Q: What chemical problem does this site on the bacterial CRM domain-containing protein pose for a binder?

A: It mixes several kinds of surface. A helix presents small and branched hydrophobic side chains among acidic, basic and neutral polar ones, with a polar loop alongside. A binder has to cover the greasy parts while finding partners for the polar groups it buries.

Q: What is the starting material?

A: The target sequence is: MLDSKSRSFLTGLASTIPAGIHLGKQGPTEALAVQLATLLERHELVKLKFVDFKDDKKTIAADLSVATASELVRVIGNMAIFYKKNPDPDKRTIRLP

The starting design, a helical minibinder of 69 residues, is: NEIKEILENFLDSLENVIELFKYLIEEALENGLSKKTEEDIKKATTVFIKLIIKYTIKFIIALIKQLNQ

Computed backbone of the complex, before any changes:
């Protein structure tokens, strides 16, 4: 579980990156969940843009965090920020405060 | 109509799979085909096959319904 200091740090870090994945009109499909998991494994911090389903962002983001075994950092505007540290300590790219 | 709707939903779902393959292929071209990249390509292929099966069944059912009217 992320504390508020880590959430703020990750939110700040996420502001410097573009969205790496888009959620379209079919919503949170299995394909999208696999795509998100693949990106999280390489980058640990991924920003998803809601192109559709803008009224359900928090619910969908929470479901995606469960599906990918990742932490939902924040939903802000039409973006959701996900974090998953690499299980291999040697491949970790992000240090939490 | 139902068949058009099924096609549109298929194409939208296919977009995520295509983007995933593009990402993994670009990774393989840039960094070489690592064991992890190969494993993820296999997973993406499984998702693609499931998608094909799902929508093939939907198309067949919709066609049978239309022919039985």
């Amino acid at each position: 579980m992320l504390d508020s200091k880590s959430r703020s740090f990750l939110t700040g870090l996420a502001s410097t990156i573009p969205a790496g994945i888009h959620l379209g009109k079919q919503g949170p499909t299995e394909a999208l969940a696999v795509q998100l998991a693949t990106l999280l494994e390489r980058h640990e911090l991924v920003k998803l843009k809601f192109v559709d389903f803008k009224d359900d962002k928090k619910t969908i983001a929470a479901d995606l965090s469960v599906a990918t075994a990742s932490e939902l950092v924040r939903v802000i505007g039409n973006m959701a920020i996900f974090y998953k540290k690499n299980p291999d300590p040697d491949k970790r790219t992000i240090r939490l405060p | 109509n139902e068949i058009k709707e099924i096609l549109e939903n298929f194409l939208d779902s296919l977009e995520n799979v295509i983007e995933l393959f593009k990402y993994l292929i670009e990774e393989a071209l840039e960094n070489g085909l690592s064991k992890k990249t190969e494993e993820d390509i296999k997973k993406a292929t499984t998702v693609f096959i499931k998608l094909i099966i799902k929508y093939t069944i939907k198309f067949i059912i919709a066609l049978i319904k239309q022919l039985n009217q």

Every structure and outcome here is an in silico prediction, not a measurement. Each variant is compared with the baseline, meaning the best design up to that point.

Q: What happens with leucine in place of Lys36 and arginine in place of Lys50, both in the binder's second helix?

A: The pair is computed to be strongly unfavorable. In the baseline, Lys36 forms a salt bridge with the target's Glu41, though it also lies near the like-charged Arg42, and Lys50 pairs with the target's Glu30. Leucine removes one charge, while arginine keeps the other in a different shape. The variant has no reliable placement on the target, and neither change can be blamed alone.

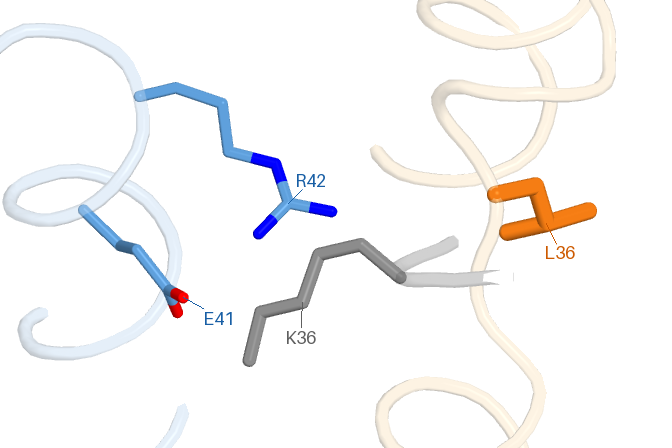
Leucine in place of Lys36, overlaid on the baseline pose near Glu41 and Arg42, with the old side chain gray, the new one orange and target residues blue. Here and below, any dashes link polar atoms that lie close in one sampled model; a bond that most other predictions lack is treated as absent in the text.

Q: And lysine in place of Tyr23 with glutamine in place of Glu27, in the binder's first helix?

A: The modelled interaction gets much weaker, and the docking becomes uncertain. Tyr23 rests on the target's Leu39 and hydrogen-bonds to His43, while Glu27 pairs with Arg42. Losing a ring and an acid while adding positive charge near that arginine could all contribute.

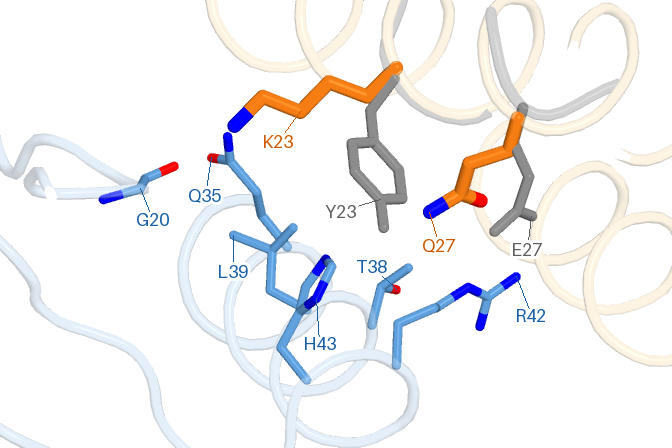
Lysine in place of Tyr23 and glutamine in place of Glu27, overlaid on the baseline pose near the target's Leu39, Arg42 and His43.

Q: What about isoleucine in place of Lys22, in the same helix?

A: It is expected to help, and becomes part of the baseline. Neither side chain makes a lasting contact with the target. Elsewhere, the binder's Tyr55 gains a hydrogen bond to the target's Gln26, so the benefit may be indirect.

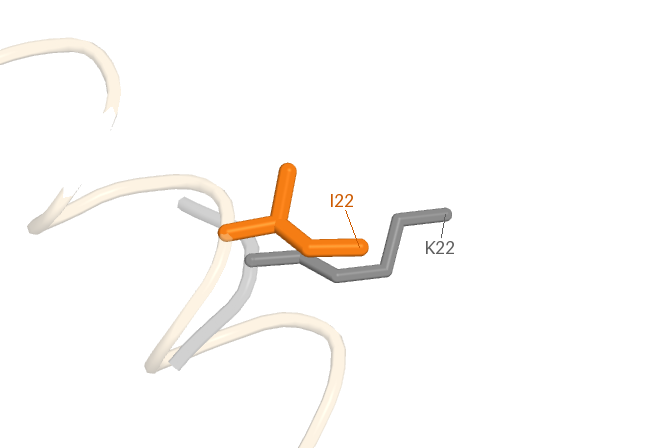
Isoleucine in place of Lys22, with no target residue close enough to draw.

Q: Aspartate in place of the binder's Ser13?

A: This variant underperforms badly in silico. Serine only grazes the target's Gln26, Thr29 and Ala31, and with aspartate no dependable complex emerges. One possibility is that an extra acid directly beside the binder's Asp12 concentrates too much negative charge.

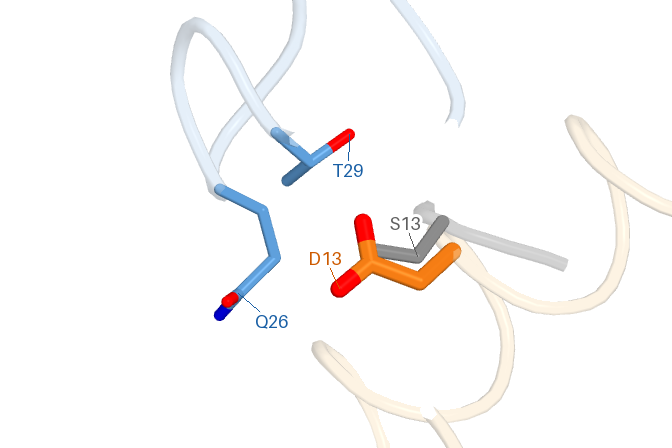
Aspartate in place of Ser13, near the target's Gln26 and Thr29.

Q: How does alanine in place of Asn16 fare, one helical turn along?

A: It is expected to hurt greatly. The binder's asparagine hydrogen-bonds to the target's Gln35 and to the backbone of His22. A methyl group can do neither, which may be why the binder no longer settles into a clear position.

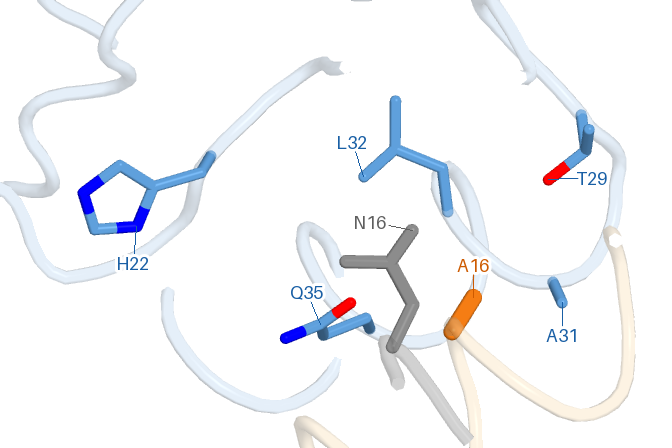
Alanine in place of Asn16, with the target's His22, Ala31, Leu32 and Gln35.

Q: Lysine in place of the binder's Glu19?

A: The charge reversal is computed to be highly unfavorable. Glu19 accepts a hydrogen bond from the target's Gln35, whereas lysine can only donate. With no trustworthy arrangement to inspect, the cause could be either that lost bond or the new positive charge.

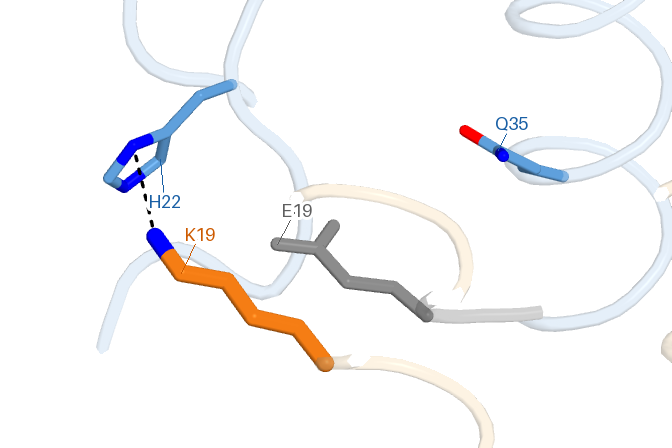
Lysine in place of Glu19, near the target's His22 and Gln35.

Q: What does isoleucine in place of the binder's Leu20 do?

A: It makes the modelled interaction far weaker. Leu20 lies against Val34, Gln35 and Thr38 on the target helix, and with isoleucine the placement is in doubt. The two are equally large and similarly greasy, but isoleucine branches next to the backbone, so shape probably matters here.

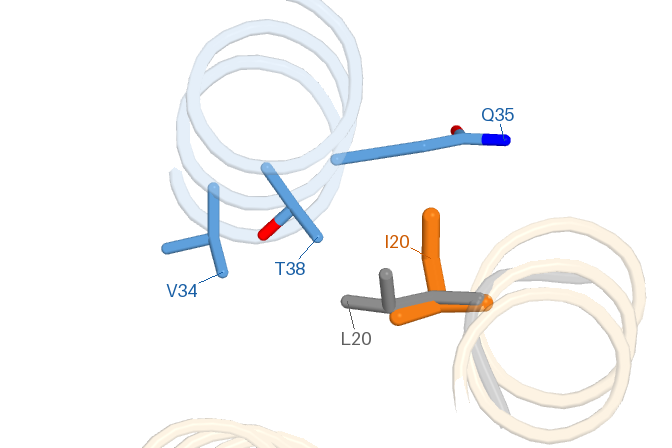
Isoleucine in place of Leu20, overlaid on the baseline pose by the target's Val34, Gln35 and Thr38.

Q: In the binder's second helix, what about leucine in place of Lys50?

A: Leucine underperforms by a wide margin in silico, with no convincing docking. It cannot form lysine's salt bridge to the target's Glu30, which suggests that this acid needs a charged partner.

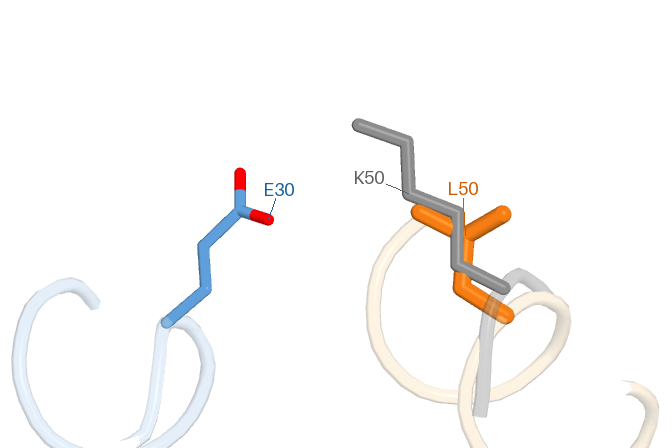
Leucine in place of Lys50, beside the target's Glu30.

Q: And aspartate in place of Lys50?

A: That is expected to hurt severely too, and the complex is again poorly defined. An acid facing the target's Glu30 would turn attraction into repulsion. Since neutral leucine also fares badly, the missing salt bridge may be explanation enough.

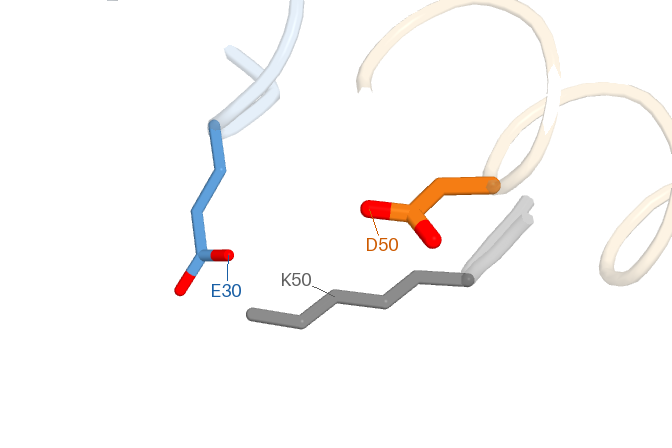
Aspartate in place of Lys50, beside the target's Glu30.

Q: What comes of methionine in place of Asn9 with asparagine in place of Asp12, early in the binder's first helix?

A: The modelled interaction gets stronger, and both changes join the baseline. Met9 still lies against the target's Gln26 but lacks asparagine's hydrogen bond to it. Asn12 also keeps touching Gln26, while giving up aspartate's contact with Gly24 and its bonds to the backbone of Lys25 and Gln26.

Meanwhile, the target's Gln26 trades its hydrogen bond with the binder's Tyr55 for one with Asn16. This loop may suit neutral packing better than a partly buried acid, but the two changes cannot be credited separately.

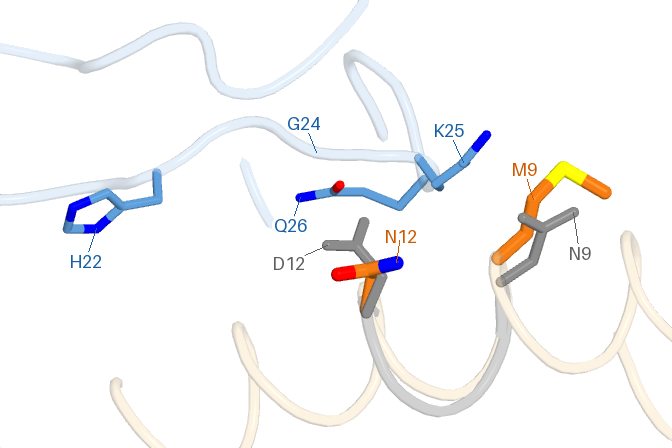
Methionine in place of Asn9 and asparagine in place of Asp12, near the target's Gly24, Lys25 and Gln26.

Q: Valine in place of Leu51, in the binder's second helix?

A: Valine outperforms leucine in silico and is carried forward. Leucine has no persistent target contact, while valine just brushes the target's Ala31. Farther away, the binder's Tyr23 now packs against the target's His43. The smaller side chain may let the helices seat a little differently.

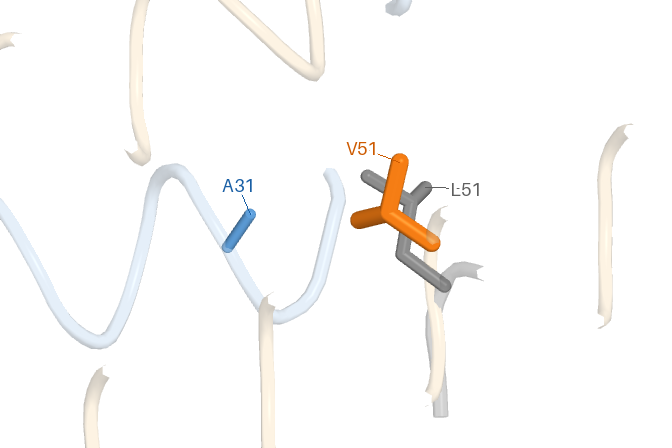
Valine in place of Leu51, near the target's Ala31.

Q: Aspartate in place of the binder's Glu19?

A: The modelled interaction is essentially unchanged, so the baseline keeps glutamate. The shorter acid loses the hydrogen bond to the target's Gln35 and scarcely reaches it. That bond therefore seems dispensable, and the earlier lysine result more likely reflects charge or bulk.

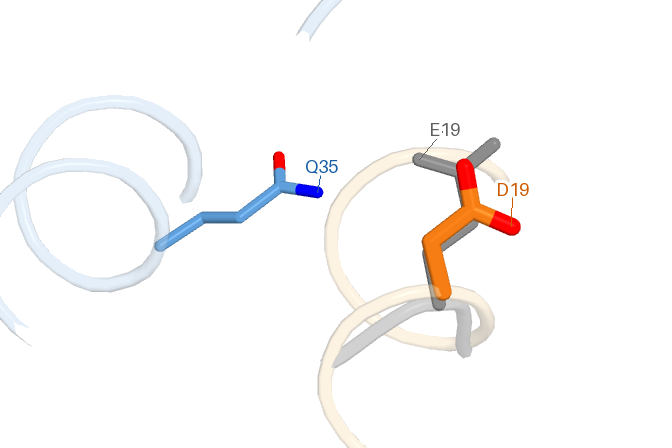
Aspartate in place of Glu19, beside the target's Gln35.

Q: What about tyrosine in place of Asn16 with leucine in place of Val17, both on the binder?

A: Together they are computed to be very unfavorable, leaving no well-defined complex. In this baseline, Asn16 hydrogen-bonds to the target's Gln26 and Gln35 and sits against Leu32, while Val17 skims Ala31. Both replacements are larger, so crowding is plausible, as is the loss of asparagine's bonds. Their separate effects are unknown.

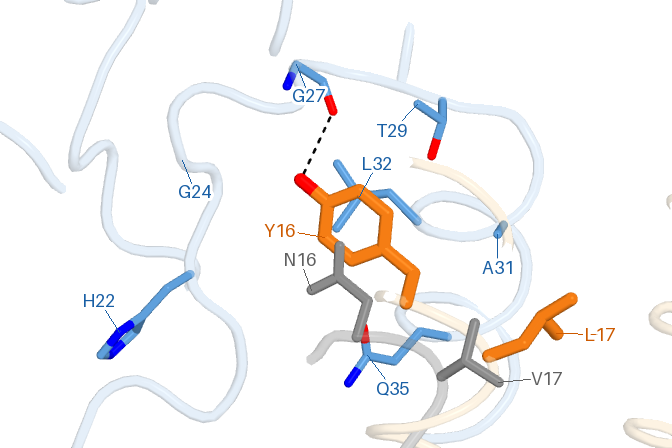
Tyrosine in place of Asn16 and leucine in place of Val17, near the target's Ala31, Leu32 and Gln35.

Q: Aspartate in place of the binder's Glu27?

A: It is expected to hurt. The salt bridge to the target's Arg42 survives, the binder's Thr37 gains a hydrogen bond to that arginine, and its Lys36 is no longer close to that like charge. These contacts do not explain the decline, though aspartate is generally less suited to a helix than glutamate.

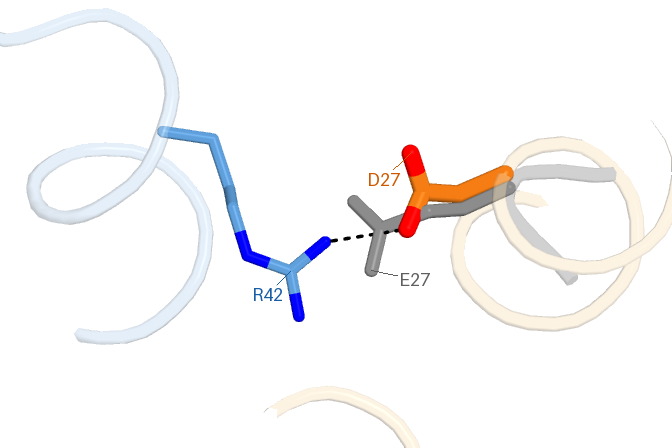
Aspartate in place of Glu27, beside the target's Arg42.

Q: Asparagine in place of Tyr55, in the binder's second helix?

A: The modelled interaction gets weaker. Neither residue holds a stable target contact here, yet the binder's Glu8 loses its packing against the target's Lys25, and Tyr23 its packing against His43. The ring may help support the binder's shape.

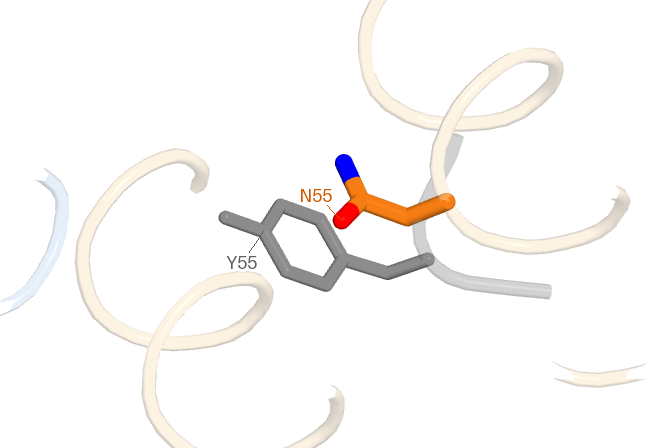
Asparagine in place of Tyr55, with no target residue close enough to draw.

Q: How about arginine in place of both Tyr23 and Lys36 on the binder?

A: The variant falls far short of the baseline in silico, and its position is unresolved. Tyr23 lies against the target's Leu39, Arg42 and His43 and hydrogen-bonds to the histidine. Lys36 pairs with Glu41, close to Arg42. Trading the ring for a positive charge beside Arg42 is a plausible cause, but neither change is tested alone.

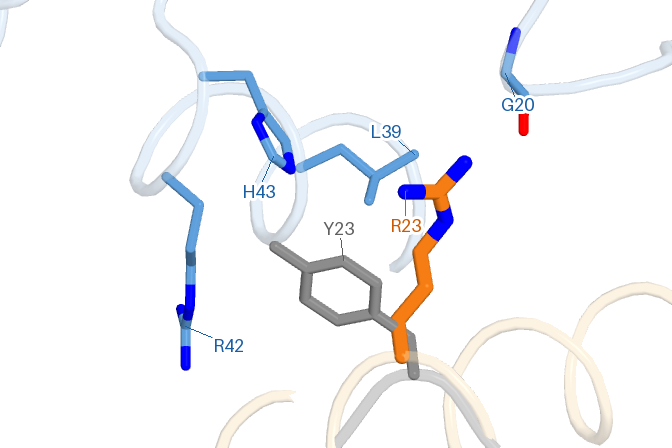
Arginine in place of Tyr23, overlaid on the baseline pose near the target's Leu39, Arg42 and His43.

Q: What does aspartate in place of the binder's Ser13 do on the present baseline?

A: Here it is computed to be favorable, and it is kept. Where serine makes only glancing contacts, aspartate packs against the target's Gln26 and Thr29 and hydrogen-bonds to Thr29. The binder's Asn16 also gains packing against Ala31, and Leu20 against Val34.

Since the earlier attempt, the binder has acquired Met9, Asn12 and Val51. Removing the neighboring acid at position 12 may be what makes this one welcome, though no variant isolates that effect.

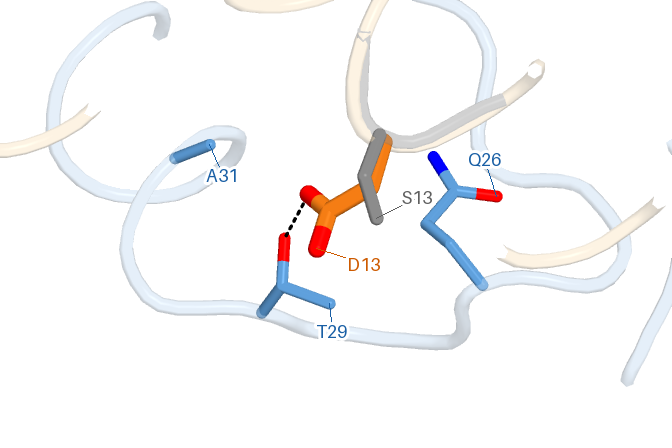
Aspartate in place of Ser13, with the target's Gln26, Thr29 and Ala31.

Q: Methionine in place of Lys43, in the binder's second helix?

A: The modelled interaction weakens sharply, and no secure placement is found. Lys43 leans on the target's Val34, presumably through its hydrocarbon stem. Methionine should manage similar packing, so that contact does not account for the loss.

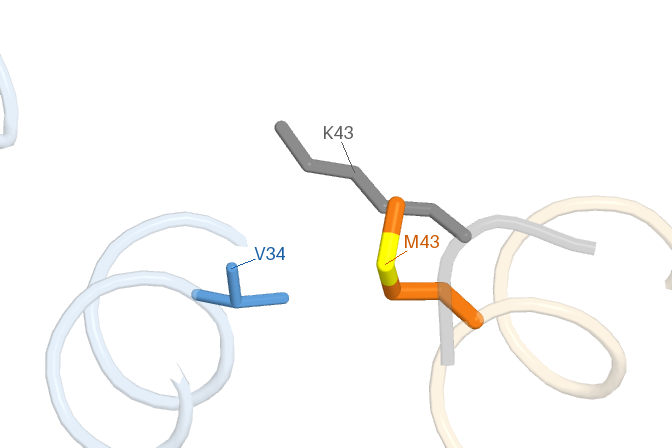
Methionine in place of Lys43, beside the target's Val34.

Q: Serine in place of Leu24, in the binder's first helix?

A: Serine is expected to hurt a great deal, with the docking left uncertain. Leu24 touches the target's Thr38 and Arg42 only lightly. It may matter more for packing the binder's own helices, which a small polar side chain would do poorly.

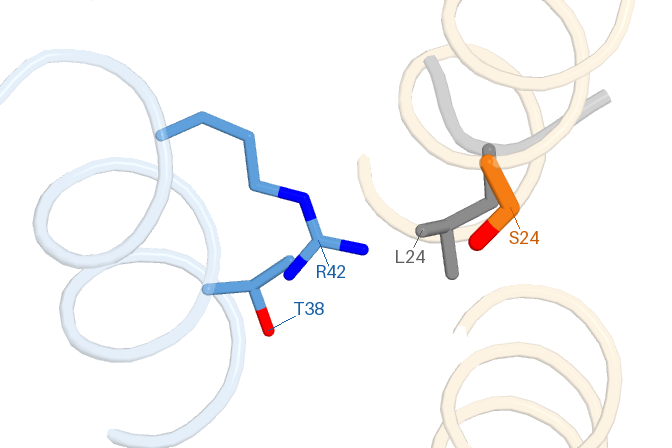
Serine in place of Leu24, overlaid on the baseline pose near the target's Thr38 and Arg42.

Q: Which design comes out best overall?

A: The one carrying Met9, Asn12, Asp13, Ile22 and Val51. It far outperforms the starting design in silico, and its interface is predicted with confidence.

Its sequence is: NEIKEILEMFLNDLENVIELFIYLIEEALENGLSKKTEEDIKKATTVFIKVIIKYTIKFIIALIKQLNQ

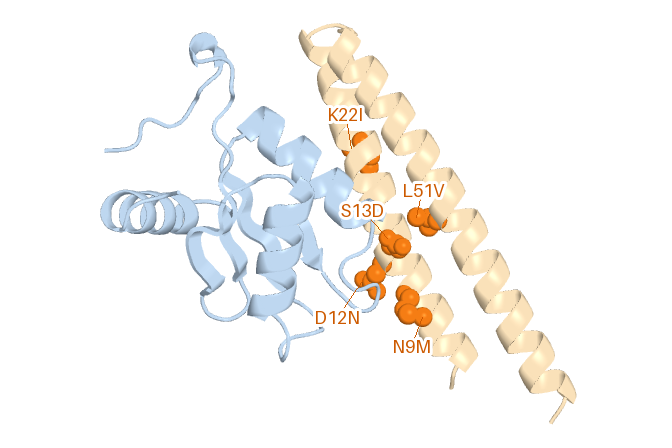
The whole final complex, with the target pale blue, the binder pale orange and the side chains that differ from the start as orange spheres.

Q: What does this target want from a binder?

A: At the center, the predictions favor a close fit to the target helix. The binder's Leu20 covers Val34, Gln35 and Thr38, with Lys43 and Val47 also against Val34. The small amide of Asn16 links the target's Gln26 and Gln35, and an acid of either length suits binder position 19.

Along the target's loop, they favor the neutral pair Met9 and Asn12 against Gln26 and, in that setting, Asp13 bonding to Thr29. At the opposite end, the favored designs keep the ring of Tyr23 on the target's Leu39, Arg42 and His43. They also match charges, with the binder's Lys50 facing Glu30, Lys36 facing Glu41, and Glu27 and Asp40 facing Arg42. Of those pairings, only Lys50 and Glu27 are probed by single changes.

The predictions argue against removing the positive charge at binder position 50, adding one at 19, stripping the amide from 16, or having acids at both 12 and 13. Even mild-looking changes at Leu20, Glu27 and Lys43 are disfavored. Residues with little direct contact count too, with isoleucine preferred at 22, leucine at 24, valine at 51 and tyrosine at 55.